Nanobody design against a Helicobacter pylori winged helix regulator

The target is a winged helix family transcriptional regulator from Helicobacter pylori, possibly a single domain of it.

Target sequence: MNVKGKKEILAPKTAQLLEYFLEHKGQIISSQALENNLWEQAIDDSTLRTYIKVLRKLLGKDCIETHKGVGYRFNPL

Starting nanobody, numbered sequentially along the chain: QVQLQESGGGLVQPGGSLRLSCAASGLTSGYSIMSWYRQAPGKERELVATTFEKDNTTQYADSVKGRFTISRDNAKNTVSLQMNSLKPEDTAVYYCNLLGKDSPSILFYWGQGTQVTVSS

Computed backbone of the complex, before any changes:
């Protein structure tokens, strides 16, 4: 009996954001630090928020905390 | 190539229990995140539980917290979902999902699903 799953590719920047969060679990990371470490040029916070939304949909809304005016924390508990 | 094999679905009475299992083979290097999703007829697929291989942390949907437990057997690359105190609203097709790294990409792999029916 063969079970064959579908394969989907996560967009590159979304993948990079997830990897960064996984390496920094439990740490509050400022929006500027996320933007500076993952994008080579300045982006606005609304662009970052779009990628955060994608990750919340994939992994659960509670695994990424918003710390208003500061940044985000990946805490999958 | 990653393959997922699900088992353990079935028909159960309200208040009953089932244990789903998903065996993964062909895992890629890097991170391995395994999840259970479910889809009831006419509804969108929803995340139920997630476990992270690297540190075995877990995440649950609010609707299943305290009733469902996800666990991982790293030696066998198997993830299980123990479902207790089942309710009719838990009726759905349950899908195993693997989110893993195949550098430079991160990929989703899905099983074919297993039916869980909670009914008198």
């Amino acid at each position: 009996m063969n079970v064959k799953g579908k394969k989907e590719i996560l967009a590159p920047k979304t993948a990079q954001l997830l990897e960064y969060f996984l390496e920094h679990k439990g740490q509050i990371i400022s929006s500027q630090a996320l933007e500076n470490n993952l994008w080579e040029q300045a982006i606005d916070d609304s662009t970052l928020r779009t990628y955060i939304k994608v990750l919340r949909k994939l992994l659960g809304k509670d695994c990424i905390e918003t710390h208003k005016g500061v940044g985000y924390r990946f805490n999958p508990l | 190539q990653v393959q997922l094999q699900e088992s353990g679905g079935g028909l159960v009475q309200p208040g009953g229990s089932l244990r789903l299992s998903c065996a993964a083979s062909g895992l890629t290097s890097g991170y391995s995140i395994m999840s259970w999703y479910r889809q009831a007829p006419g509804k969108e697929r929803e995340l139920v539980a997630t476990t992270f291989e690297k540190d075995n942390t877990t995440q649950y949907a609010d609707s299943v917290k305290g009733r469902f437990t996800i666990s991982r057997d790293n030696a066998k690359n198997t993830v299980s979902l123990q479902m207790n105190s089942l309710k009719p609203e838990d009726t759905a097709v349950y899908y195993c999902n693997l989110l893993g790294k195949d550098s430079p990409s991160i990929l989703f792999y899905w099983g074919q699903g297993t039916q869980v029916t909670v009914s008198s």

All structures and binding outcomes here are computational predictions, and none comes from an assay.

1. The first step changes binder Q to E at position 59 (CDR2) and F to V at position 108 (CDR3). Q59 rests against target D62 and P76, while F108 contacts target E8, L10 and L58 and shares a backbone hydrogen bond with E8. Against the starting design, the pair likely loses on binding. The variant cannot be placed reliably. Glutamate may repel target D62, or valine may be too short to reach L58.

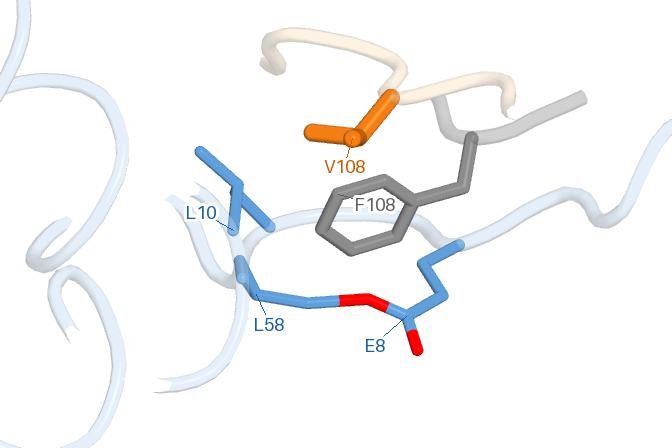
F to V at position 108 near target E8, L10 and L58, with the old side chain gray, the new one orange and target residues blue, as in every close-up. Here and below, any dashes link polar atoms that lie close in one sampled model; some don't hold up in repeat predictions, and the text doesn't count them.

2. The starting design remains the working design, and its CDR3 takes L to I at position 99 and Y to R at position 109. L99 grazes target L18 and L59, and Y109 lies against target K7. What this produces is weaker predicted binding. No dependable complex emerges. Arginine beside a lysine is a plausible cause, though the changes are not separated.

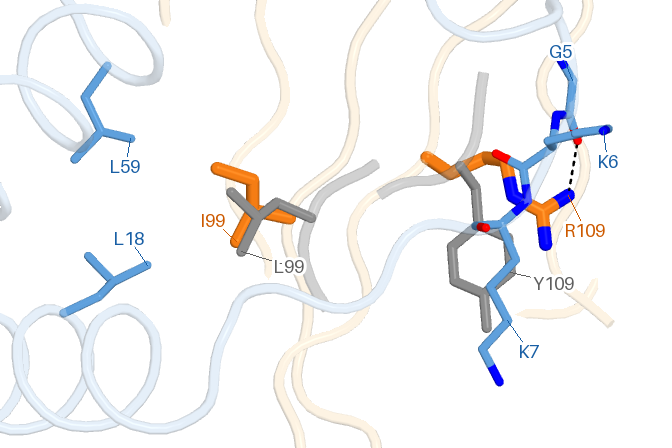
Y to R at position 109 and L to I at position 99, with target G5, K6, K7, L18 and L59.

3. Next comes D to H at position 55 in CDR2, where the aspartate forms a salt bridge with target K25. When it is introduced, predicted binding is left essentially unchanged, and the change is not kept. H55 leans on K25, while binder F52 picks up target L59 and binder Y95 picks up target V3. The salt bridge appears dispensable.

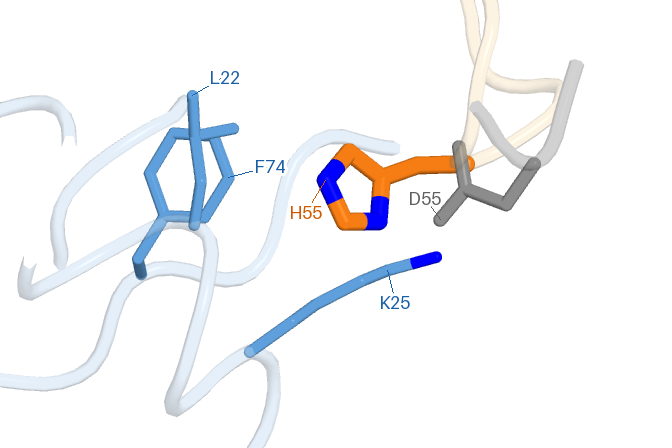
D to H at position 55, with target L22, K25 and F74.

4. This step combines D to E at position 55, T to H at position 58 and I to P at position 106. Binder D55 pairs with target K25, and T58 brushes target P76 and L77. I106, in CDR3, contacts target L10, A15 and E19 and makes a backbone hydrogen bond with L10. Against the working design, the trio likely loses heavily. Its placement is uncertain. Proline lacks an amide hydrogen and could disrupt the backbone pairing, although the other changes may contribute.

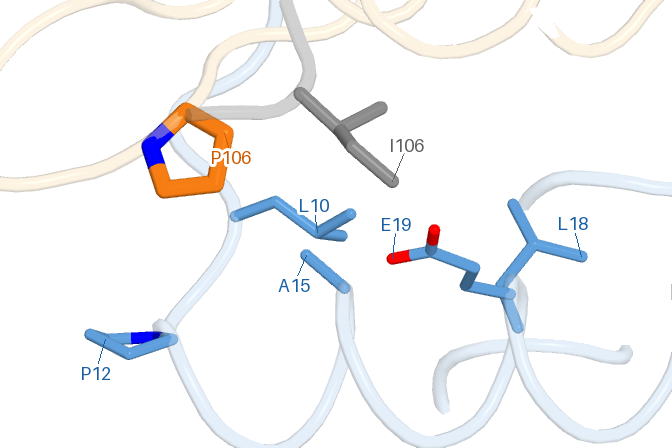
I to P at position 106, with target L10, P12, A15, L18 and E19.

5. CDR2 receives D to V at position 55, T to Q at position 57 and Q to Y at position 59. The old residues meet the target at K25, at L77, and at D62 and P76, respectively. The modelled result is about the same binding, so the working design stays. V55 only skims K25, Q57 reaches P76 as well as L77, and Y59 lies against target G60 and D62. This edge of the interface seems accommodating, unless gains and losses cancel.

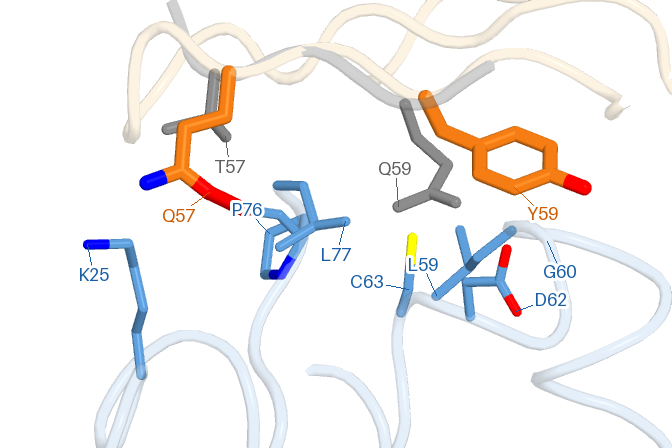
Q to Y at position 59 and T to Q at position 57, with target K25, L59, G60, D62, C63, P76 and L77.

6. The only change is I to T at position 106, which sits against target L10, A15 and E19. With threonine introduced, predicted binding is weakened. The model settles on no clear arrangement. Threonine keeps the branched shape but brings a hydroxyl, which probably suits the nonpolar surface of L10 and A15 poorly.

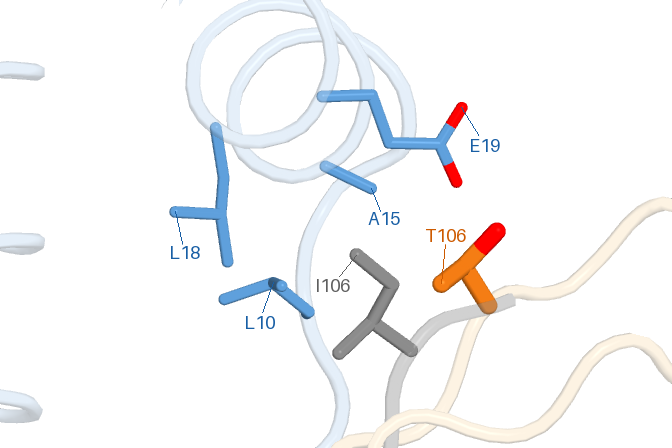
I to T at position 106, with target L10, A15, L18 and E19.

7. CDR3 takes L to F at position 99, S to D at position 105 and F to K at position 108. L99 lightly touches target L18 and L59, S105 brushes target I9, and F108 covers target E8, L10 and L58. Against the working design, this set likely loses on binding. No trustworthy pose results. Lysine would put a charge among leucines, but crowding by F99 or the charge of D105 could also matter.

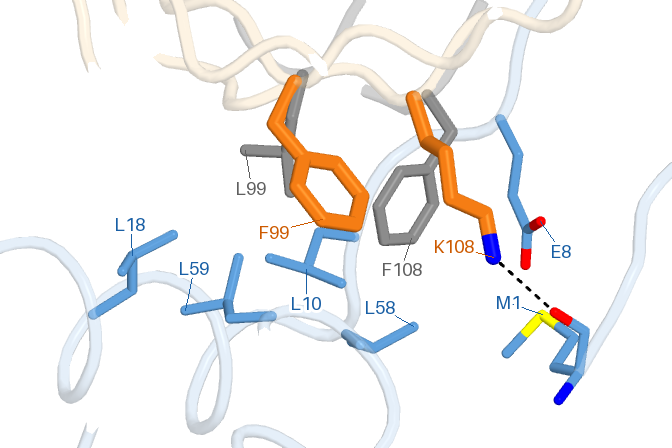
F to K at position 108 and L to F at position 99, with target M1, E8, L10, L18, L58 and L59.

8. Here the changes are F to Y at position 52 and L to V at position 107. F52, in CDR2, sits on target F74 and P76, and L107, in CDR3, on target I9. What they produce is essentially unaltered predicted binding, and they are set aside. The nanobody shifts: Y52 meets target L22, K25 and P76, and V107 meets target K7 and I9. Binder I33 gains target L22, and binder L47 and Q59 gain target L77, but binder Y37 loses its hydrogen bond to the backbone of target L58. These exchanges may balance.

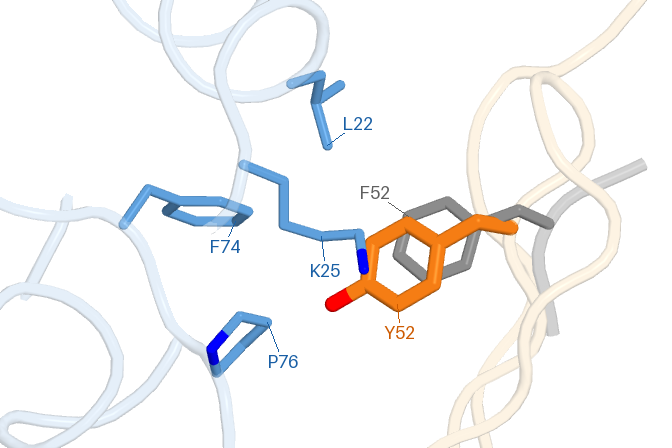
F to Y at position 52, with target L22, K25, F74 and P76 and the old binder overlaid on the new pose.

9. Now F to M at position 108 is tried alone, replacing the ring that contacts target E8, L10 and L58. When it is introduced, predicted binding is improved, and this becomes the working design. M108 keeps the backbone bond to E8 and the contact with L58. Binder T50 gains a hydrogen bond to the backbone of target L59, and binder F52 also reaches L59. A long, flexible, nonpolar side chain may let the nanobody seat more closely than a rigid ring does.

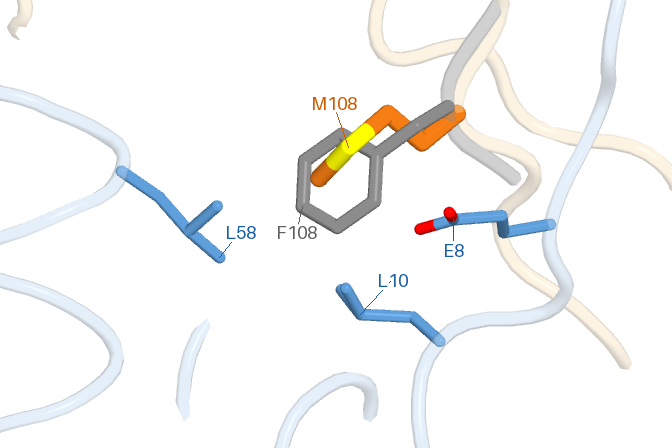
F to M at position 108, with target E8, L10 and L58.

10. This step makes F to E at position 52 and K to R at position 101. F52 covers target L59, F74 and P76, while K101, in CDR3, forms a salt bridge with target E19. Against the working design, the pair likely loses by a wide margin. The binding mode is unresolved. Arginine preserves the charge, so the likelier culprit is a carboxylate facing a hydrophobic patch.

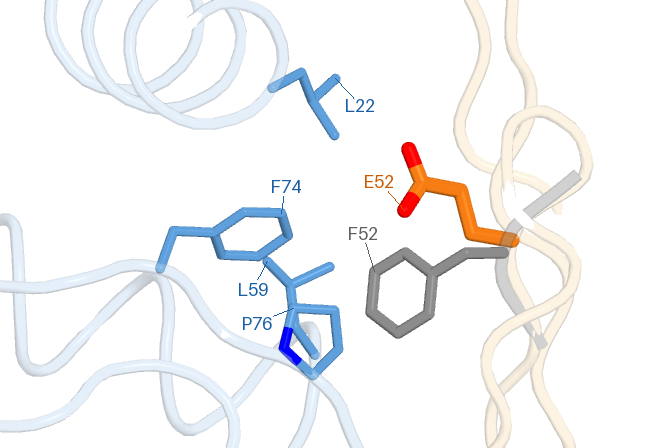
F to E at position 52, overlaid on the earlier design's pose, with target L22, L59, F74 and P76.

11. The change is Y to P at position 109, removing the ring that lies along target K7. What it produces is much weaker predicted binding. No convincing complex forms in the model. Binder residues 108 and 110 bond to the backbone of target E8 and K6, so a proline between them probably distorts this strand-like pairing, besides giving up the ring's contact.

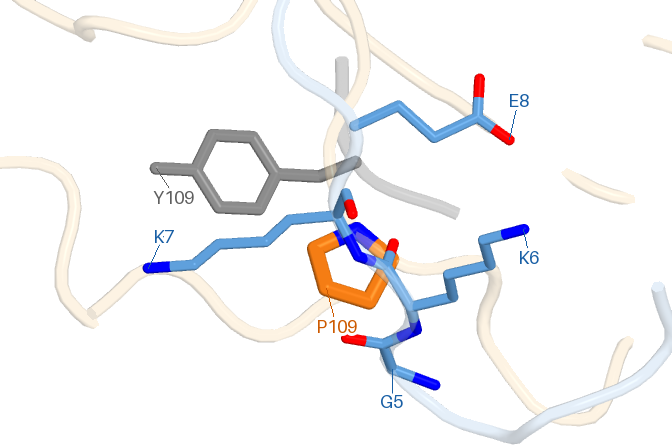
Y to P at position 109, overlaid on the earlier design's pose, with target G5, K6, K7 and E8.

12. Next are T to A at position 57 and L to V at position 107, which touch target L77 and I9, respectively. With both introduced, predicted binding is improved, and both join the working design. A57 contacts target P76 and L77, and V107 trades I9 for target K7. Binder R45 gains target V3 and binder Q59 gains target G60, though binder K65 nears the like-charged target K61. Smaller side chains may permit a closer fit, but neither change can claim the credit alone.

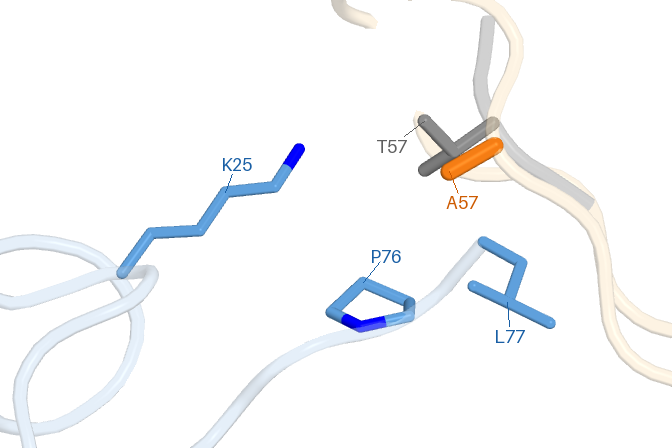
T to A at position 57, with target K25, P76 and L77.

13. This step pairs S to Q at position 105 with Y to P at position 109. S105 is at the fringe, near target I9, and Y109 flanks target K7. Against the working design, the pair likely loses by a large amount. Its position on the target is undetermined. Proline alone has a similar effect in step 11, so little can be learned about glutamine.

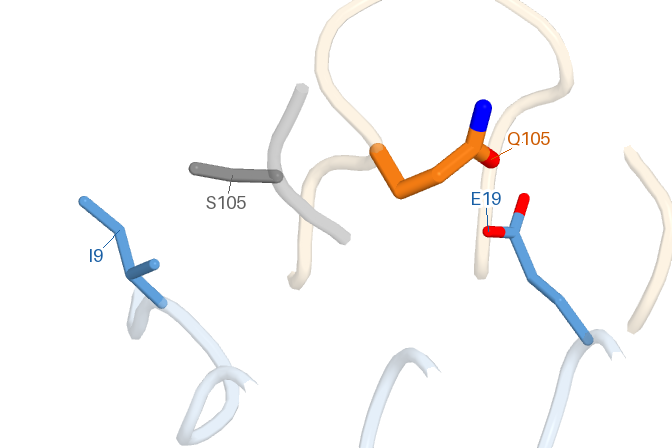
S to Q at position 105, overlaid on the earlier design's pose, with target I9 and E19.

14. Now K to R at position 101 is tried by itself, at the salt bridge with target E19. The predicted result is essentially unaltered binding, and lysine stays. R101 keeps the bridge but packs less against E19. A backbone bond to target G5 passes from binder G111 to W110, and binder Q112 reaches target K4. Either base seems to serve, which points to E52 as the trouble in step 10.

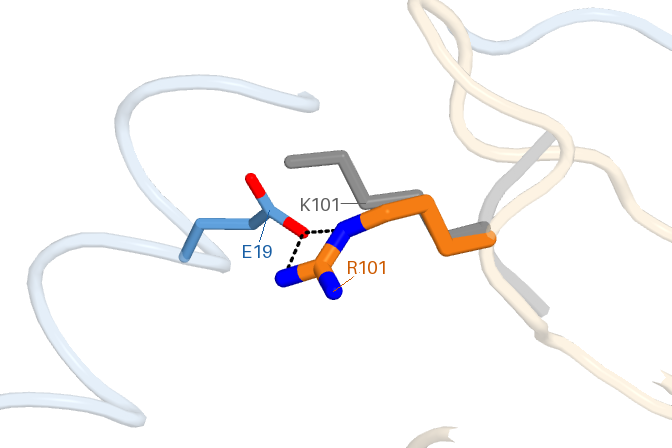
K to R at position 101, with target E19.

15. The changes are T to L at position 50, F to E at position 52 and L to E at position 99. T50, in CDR2, touches target L59 and bonds to its backbone. F52 covers target L59, F74 and P76, and L99 now contacts target L10. When they are introduced, predicted binding is greatly weakened. The variant has no well-defined placement. Both glutamates would face nonpolar surface, and leucine lacks the threonine hydroxyl, so any of these could contribute.

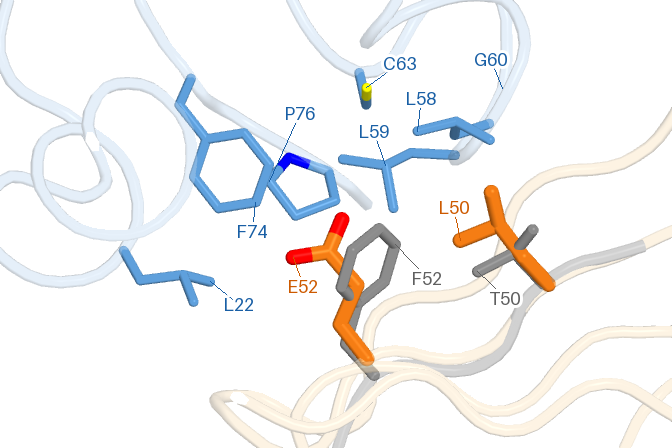
F to E at position 52 and T to L at position 50, overlaid on the earlier design's pose, with target L22, L58, L59, G60, C63, F74 and P76.

16. CDR3 takes L to I at position 99, K to R at position 101 and I to V at position 106. L99 contacts target L10, K101 pairs with target E19, and I106 lies against target L10, A15, L18 and E19. Against the working design, the trio likely wins on binding, and all three are carried forward. I99 just grazes target L18 and L59, and R101 holds the salt bridge. V106 gives up L18 but keeps its other contacts, including the backbone bond to L10. Binder I33 gains target L22. Since R101 alone ties, subtle repacking at 99 or 106 may be responsible, but the contacts do not clearly explain the gain.

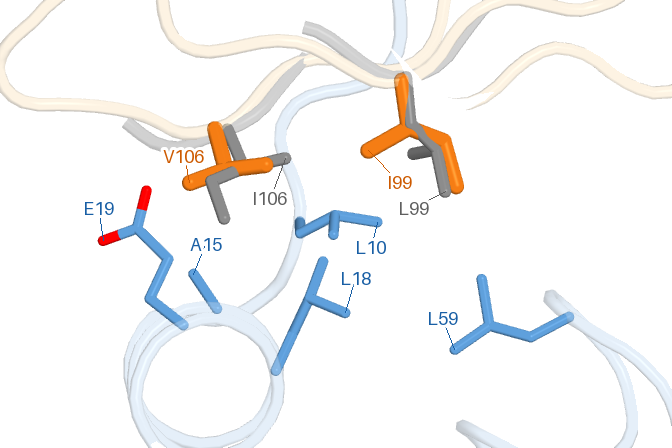
I to V at position 106 and L to I at position 99, with target L10, A15, L18, E19 and L59.

17. The change is R to N at position 101, where arginine bridges to target E19. What it produces is about the same predicted binding, and arginine is retained. N101 hydrogen-bonds to E19, while binder R45 and W110 lose touch with target V3. A neutral donor apparently serves E19 about as well as a positive charge.

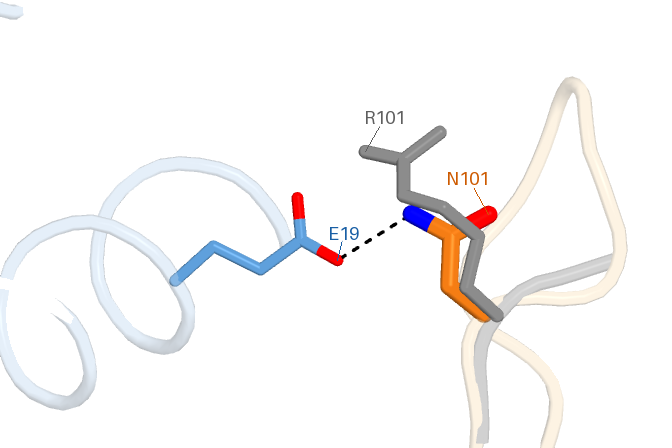
R to N at position 101, with target E19.

18. CDR2 takes T to Q at position 50 and T to W at position 58. T50 bonds to the backbone of target L59, and T58 skims target L77. With these introduced, predicted binding is sharply weakened. Q50 still touches L59 but bonds to the backbone of target L58 instead, and W58 only skims L77. Binder Y37 loses its own bond to target L58, binder I33 loses target L59, and binder R45 loses target V3. The longer glutamine may displace Y37, though tryptophan cannot be cleared.

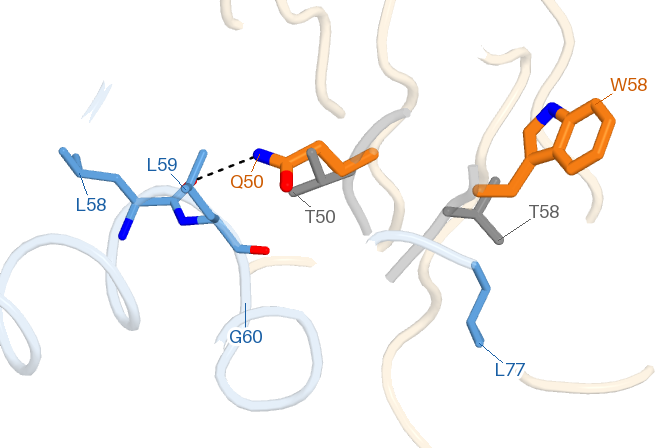
T to Q at position 50 and T to W at position 58, with target L58, L59, G60 and L77.

19. This step makes T to E at position 50 and T to V at position 58, replacing the threonines beside target L59 and L77. Against the working design, the pair likely loses substantially. No reliable pose is found. A carboxylate cannot donate a hydrogen bond to a backbone carbonyl and would be costly to bury, although valine's share is unknown.

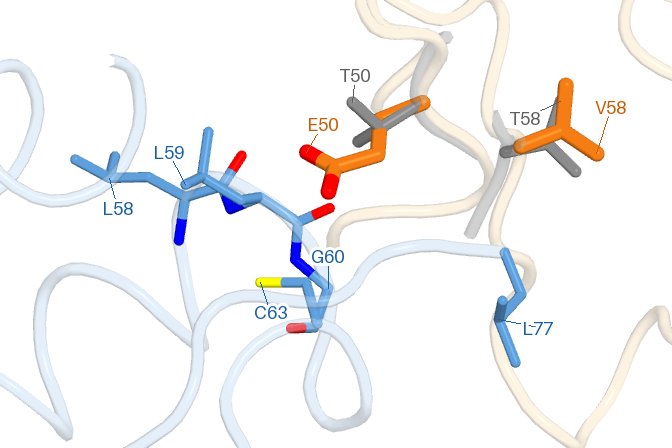
T to E at position 50 and T to V at position 58, overlaid on the earlier design's pose, with target L58, L59, G60, C63 and L77.

The best design overall comes from step 16 and carries A57, I99, R101, V106, V107 and M108. It is predicted to bind far better than the start, with a confidently modelled interface.

Final sequence: QVQLQESGGGLVQPGGSLRLSCAASGLTSGYSIMSWYRQAPGKERELVATTFEKDNATQYADSVKGRFTISRDNAKNTVSLQMNSLKPEDTAVYYCNLIGRDSPSVVMYWGQGTQVTVSS

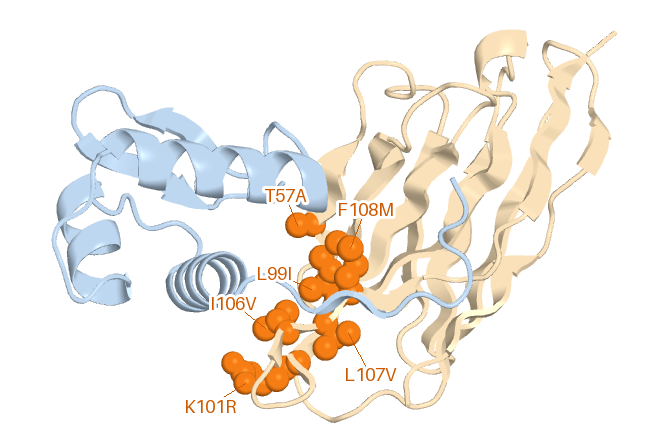
The whole final complex, with the target pale blue, the binder pale orange and the side chains that differ from the start as orange spheres.

The predictions favor a binder whose residues 106, 108 and 110 pair with the backbone of target L10, E8 and K6. Along this stretch they favor nonpolar side chains: valine or isoleucine at 106 against target L10 and A15, and methionine over phenylalanine at 108 against target L58. Tyrosine at 109 covers target K7, and an aliphatic residue suits 99.

In CDR2 they favor an aromatic ring at 52 near target F74 and P76, and threonine at 50, which joins binder Y37 in bonding to the backbone of target L59 and L58. Alanine at 57 and valine at 107 are favored as a pair. There is more freedom at 55, which need not be acidic, and at 101, where lysine, arginine or asparagine can engage target E19.

The predictions argue against proline in the paired stretch, threonine at 106 and, less directly, charges facing the hydrophobic surface at 50, 52, 99 or 108. Every variant replacing T50 or T58 is predicted to bind much more weakly, but neither is changed alone, so keeping both is the cautious choice.